Side-chain swaps in a nanobody modelled against an Alcaligenaceae DUF4325 domain-containing protein

Target sequence: MFVHVLNYVQHCQTNADGDKIFNVIAPALLRGETVTVSFKGVISLPSSFVNSAFIPLLNDLSFEQIKKQLRFQDTNSQMNSMIKSRFDFEINRGFEAVH

Starting nanobody (VHH): QVQLVESGGGLVQAGGSLRLSCAVSGRTGGNLPNGWFRQAPGKEREFVAGIKGYLGTTYVADSAKGRFTISRDNAKNSVYLQMDSLKPEDTALYYCAAAQYVSRPKVSEAGEYDYWGQGTQVTVSS

Co-folded model of the target and the binder:
Amino acid sequence: MFVHVLNYVQHCQTNADGDKIFNVIAPALLRGETVTVSFKGVISLPSSFVNSAFIPLLNDLSFEQIKKQLRFQDTNSQMNSMIKSRFDFEINRGFEAVH
Amino acid sequence: QVQLVESGGGLVQAGGSLRLSCAVSGRTGGNLPNGWFRQAPGKEREFVAGIKGYLGTTYVADSAKGRFTISRDNAKNSVYLQMDSLKPEDTALYYCAAAQYVSRPKVSEAGEYDYWGQGTQVTVSS
């Protein structure tokens, strides 16, 4: 499954923007499908968007499953760092790290 | 801003049933964790039941297993606690709780929740 975020939201800025992306990708991910999310035309991602779009997947999927199935395209270093930082924080909060 | 309003508490005889409701405003979707906790006089607040994720996986404390059922209705932004076969030991102030953005494998831990209701009293007479 391929998802271009600007086909679903006008901006990637708010929790509400992220909620829309989550609702698009979650059904496919929960069926075991791979989803590629493209950020073409997006300049940066605030934590508010990442927190609602991707982080709630941890409620249903292990981080190992998310790493296998959820992929990103057309990102920059800020986006990659924001996504990684938010997942790292959630995985390491109150949990032992899995290697 | 997320607000939680509980209702459905009251006085009931042992063996009776109650259904608690929690209206969640300022948030949409059913992806985020919700929980019910209770606190009796002289006791610490304890976990009762929780629901999380897109799949709606439920968790129920051992003291309530087989008697209490948590559910949700995403169209109404509401969470419910059906309480059957009530015992005097179930007498407590019942709180609804919600998390905002977080995967919490420990739905049973109060510190994992960002928003809390005011509580609704459940009193079970013998």

The site lay on the target's helices. In the starting model, binder N31 (CDR1) rested on target F22, while binder K52, Y54 and L55 (CDR2) covered target F22, A26, L30, N59 and D60. CDR3 reached target N15, N51 and L58. Numbering is sequential along each chain rather than by an antibody scheme. All structures and outcomes were computed, and nothing was measured.

Step 1, T28H/S103D, was far inferior to the starting design by the score. Binder T28 (CDR1) had grazed target D19, and binder S103 (CDR3) had rested on target L58, but the variant could not be placed reliably. A charge beside that leucine may have been costly, although the swaps were not separated.

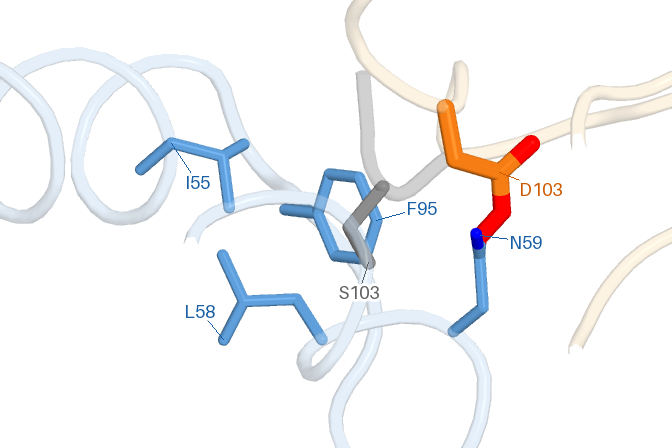
S103D near target I55, L58, N59 and F95, with the old side chain gray, the new one orange and target residues blue. The close-ups each come from a single predicted structure, whose polar contacts are dashed; the text counts only contacts that most of the models share.

Step 2, G53Y/Y101A, also scored as far inferior. Binder G53 (CDR2) had skimmed target N59 and D60, and binder Y101 (CDR3) had lain against target N15 and N51. No dependable pose remained, perhaps through crowding at the glycine position, loss of the CDR3 ring, or both.

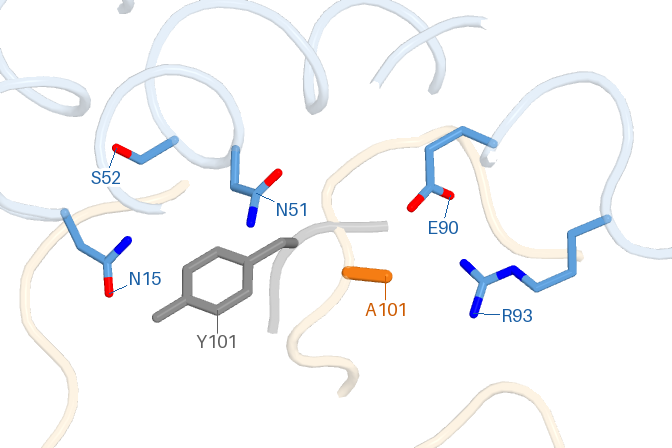
Y101A, laid onto the earlier pose, with target N15, N51 and S52.

In step 3, Y54R was inferior by the score. The binder's tyrosine had covered target F22, A26 and L30 and made a backbone hydrogen bond to target D60. With arginine the placement became uncertain, suggesting that this nonpolar patch suited a ring better than a charge.

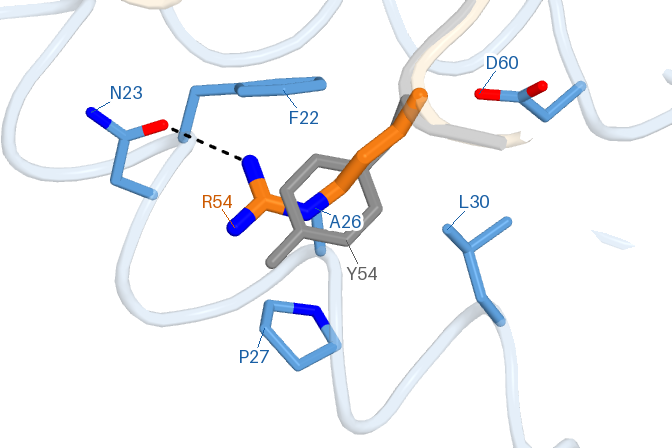
Y54R beside target F22, A26, L30 and D60.

Step 4 combined N31D/Y54Q and gave an inferior score. Both original residues had touched target F22, and no convincing complex was predicted without them. More polar groups plausibly suited that ring poorly, but neither swap could be blamed alone.

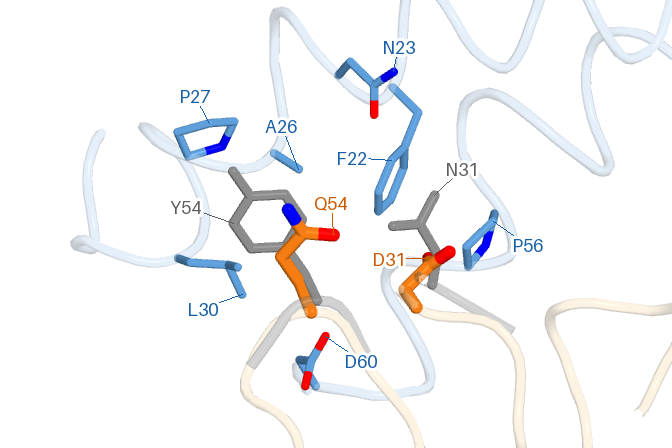
N31D/Y54Q with target F22, N23, A26 and L30.

In step 5, P105Y was far superior by the score and became the running best. The CDR3 proline had made no consistent contact, whereas tyrosine lay against target F95. Binder R27 also gained a salt bridge to target D19, binder Y101 a backbone hydrogen bond to target N59, and binder V102 contact with target L58. Aromatic packing may have helped, as may freeing the loop from proline's constraint.

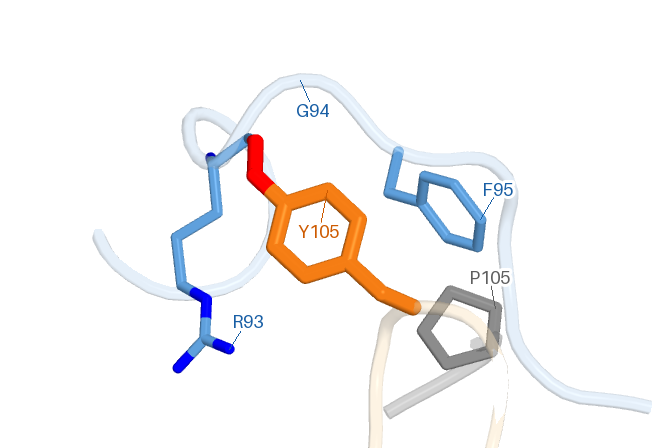
P105Y with target R93, G94 and F95.

Step 6, Q100N, scored as inferior to the running best. The CDR3 glutamine had brushed target N15, while asparagine held no lasting contact. Neighbouring binder Y101 lost its hydrogen bond to target N15 and its packing against target N15 and S52, so the cost may have been indirect.

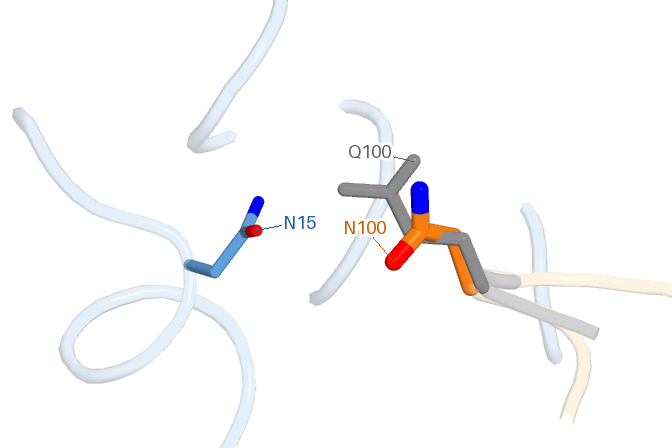
Q100N beside target N15.

Step 7 introduced P33A, which was superior by the score and was carried forward. This CDR1 position only grazed target N59 before and after, but the pose shifted. Binder R27 settled against target D19 and S52, and binder N31 hydrogen-bonded to target N23, while binder Y101 left target N15 and N51. The benefit probably came from this repositioning.

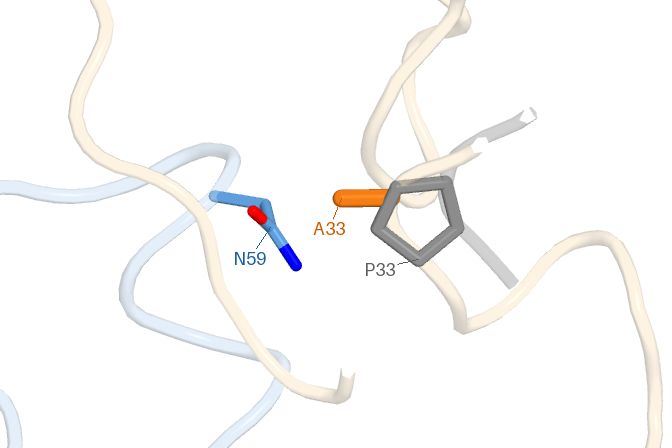
P33A beside target N59.

In step 8, Y105E left the score essentially level and was not kept. Binder Y105 no longer had a persistent target contact, and glutamate made none either. The ring therefore seemed dispensable in this pose, consistent with proline removal having mattered in step 5.

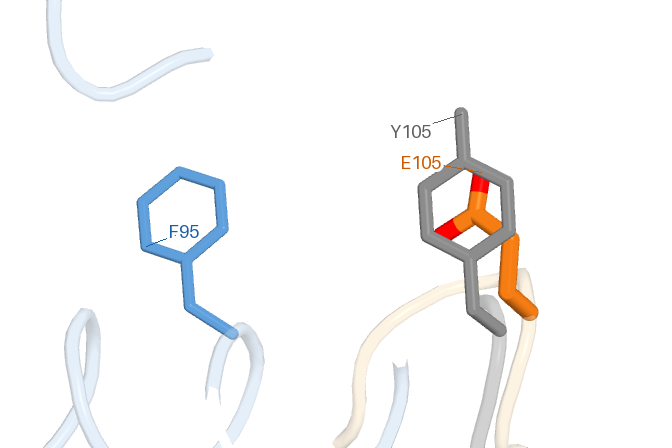
Y105E with target F95.

Step 9, Y101R/S103W, was far inferior by the score. Binder Y101 had lain against target L58, N59 and E90, and binder S103 against target G94. In a different pose, the arginine met target N15 and the tryptophan made a backbone hydrogen bond to target N59. Either the lost ring or the added bulk could have displaced CDR3.

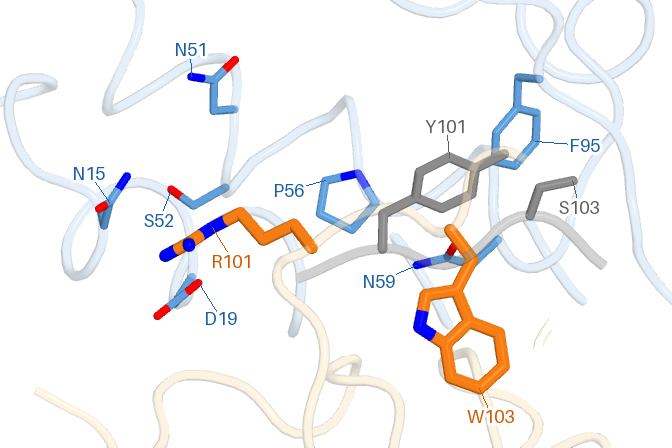
Y101R/S103W, with the old binder laid onto the new pose, near target N15, N59 and F95.

The score ranked step 10, E112Y, far inferior. The CDR3 glutamate had formed a salt bridge and a backbone hydrogen bond with target R93, whereas tyrosine merely skimmed target N59. The pose shifted, giving binder Y101 and V102 new packing but breaking CDR1 hydrogen bonds to target D19 and N23. The charge pair had probably helped hold the binder's orientation.

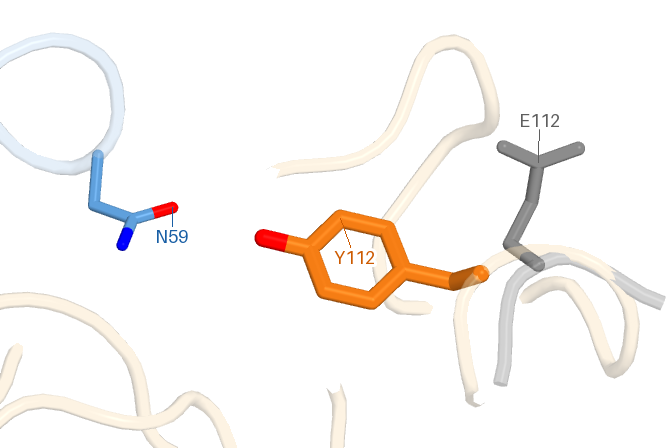
E112Y near target N59, with the old binder laid onto the new pose.

Step 11, S103P/E112R, proved superior by the score, and both swaps were kept. Binder position 103 gave up its contact with target G94, and binder K106 left target A97. The new arginine formed a salt bridge with target E90 and lay along target R93 despite their like charges. These gains may have outweighed the repulsion, though this step alone could not apportion credit.

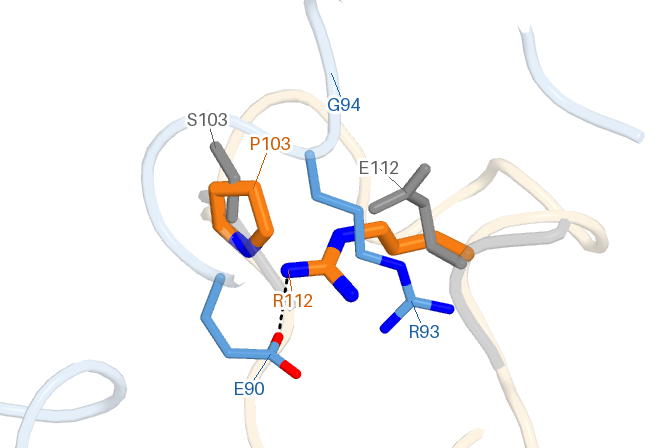
S103P/E112R with target E90, R93 and G94.

In step 12, G53A gave a far inferior score. Where glycine had only brushed the target, alanine pressed on target N59, as did binder K52. Binder Y54 lost its contact with target P27 and its backbone hydrogen bond to target D60. Even a methyl group apparently disturbed the seating of CDR2.

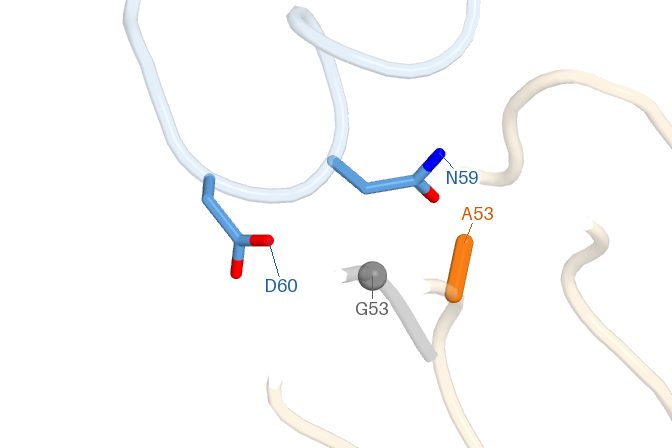
G53A beside target N59 and D60.

Step 13, Y54I/K106G, was inferior by the score. Isoleucine kept the tyrosine's contacts except target P27, and glycine lost the CDR3 lysine's contact with target G94. Binder K52 traded its hydrogen bond to target N59 for packing, and binder R112 lost its hold on target E90 and R93. Either swap could have been responsible.

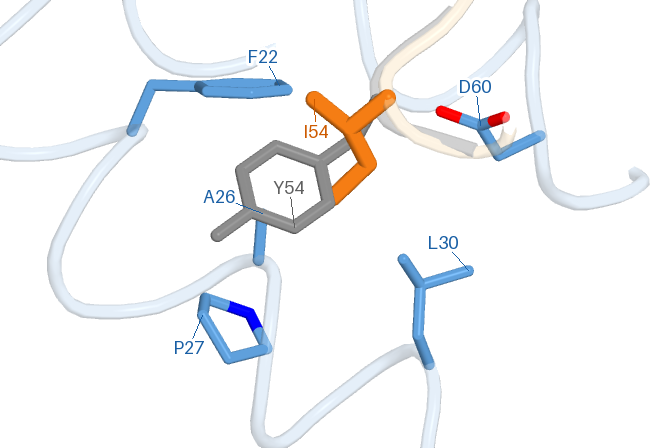
Y54I with target F22, A26, P27, L30 and D60.

Step 14, the reversal R112E, scored as inferior. Glutamate paired with target R93 instead of target E90, and binder D114 lost its own salt bridge to that arginine, although binder Y101 gained a backbone hydrogen bond there. This isolated a benefit of binder R112, probably that it and D114 each had a separate partner.

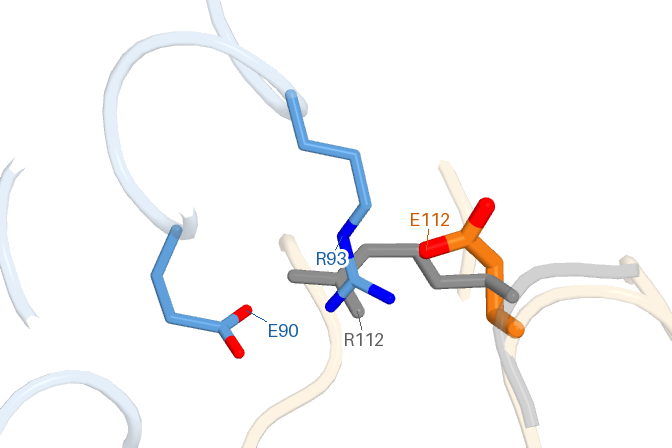
R112E with target E90 and R93.

In step 15, N31S/Q100D was on a par with the running best and was not adopted. Serine lost the asparagine's hydrogen bonds to target D19 and N23, stayed on target F22, and added contacts with target P56 and N59. Aspartate kept the glutamine's contacts with target N51, I55 and N59 but sat near the like-charged target E90. Gains and losses may have cancelled.

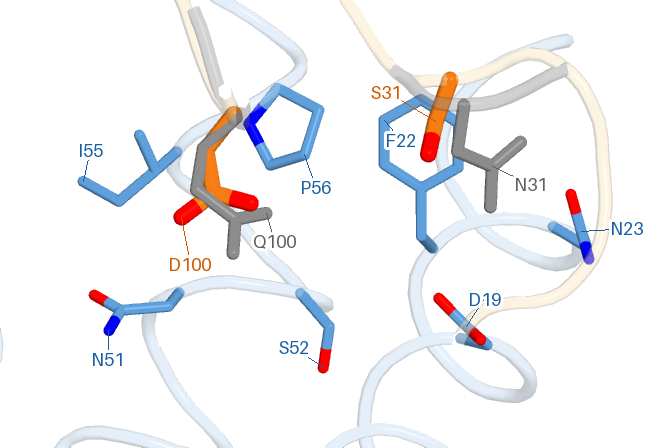
N31S/Q100D with target D19, F22, N23, N51, I55 and P56.

Step 16, D114R, was inferior by the score. The CDR3 aspartate had formed a salt bridge with target R93, while arginine found no stable partner, which suggested that this position needed a negative charge.

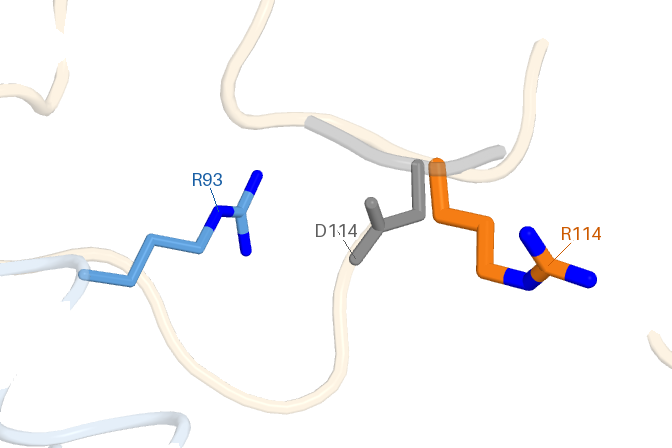
D114R near target R93.

The overall best was the step 11 design, P33A/S103P/P105Y/E112R. It was far superior to the start by the score, and its interface was predicted with confidence.

Final nanobody: QVQLVESGGGLVQAGGSLRLSCAVSGRTGGNLANGWFRQAPGKEREFVAGIKGYLGTTYVADSAKGRFTISRDNAKNSVYLQMDSLKPEDTALYYCAAAQYVPRYKVSEAGRYDYWGQGTQVTVSS

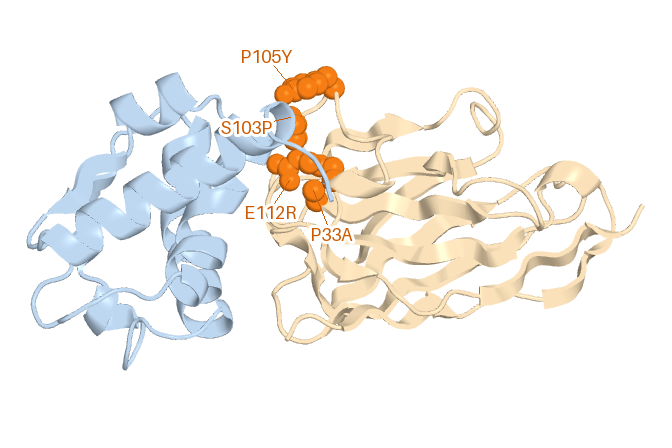
The final complex, with the target pale blue, the binder pale orange and side chains differing from the start as orange spheres.

The predictions favored a binder that covered the target's nonpolar F22, A26, P27 and L30 with an aromatic residue at 54 and leucine at 55, preceded by glycine at 53, with backbone hydrogen bonds to target D60. In CDR3, binder Q100 and Y101 lay across target N51, I55, L58 and N59. Complementary charges completed the modelled interface: binder R27 with target D19, binder R112 with target E90, and binder D114 with target R93. Binder N31 added hydrogen bonds to target D19 and N23, though N31S/Q100D was tolerated.

The predictions also favored replacing the binder's prolines at 33 and 105, positions that ended with little direct contact. They disfavored added bulk at binder position 53, arginine at 54 or 114, tyrosine at 112 and, in the earlier pose, asparagine at 100.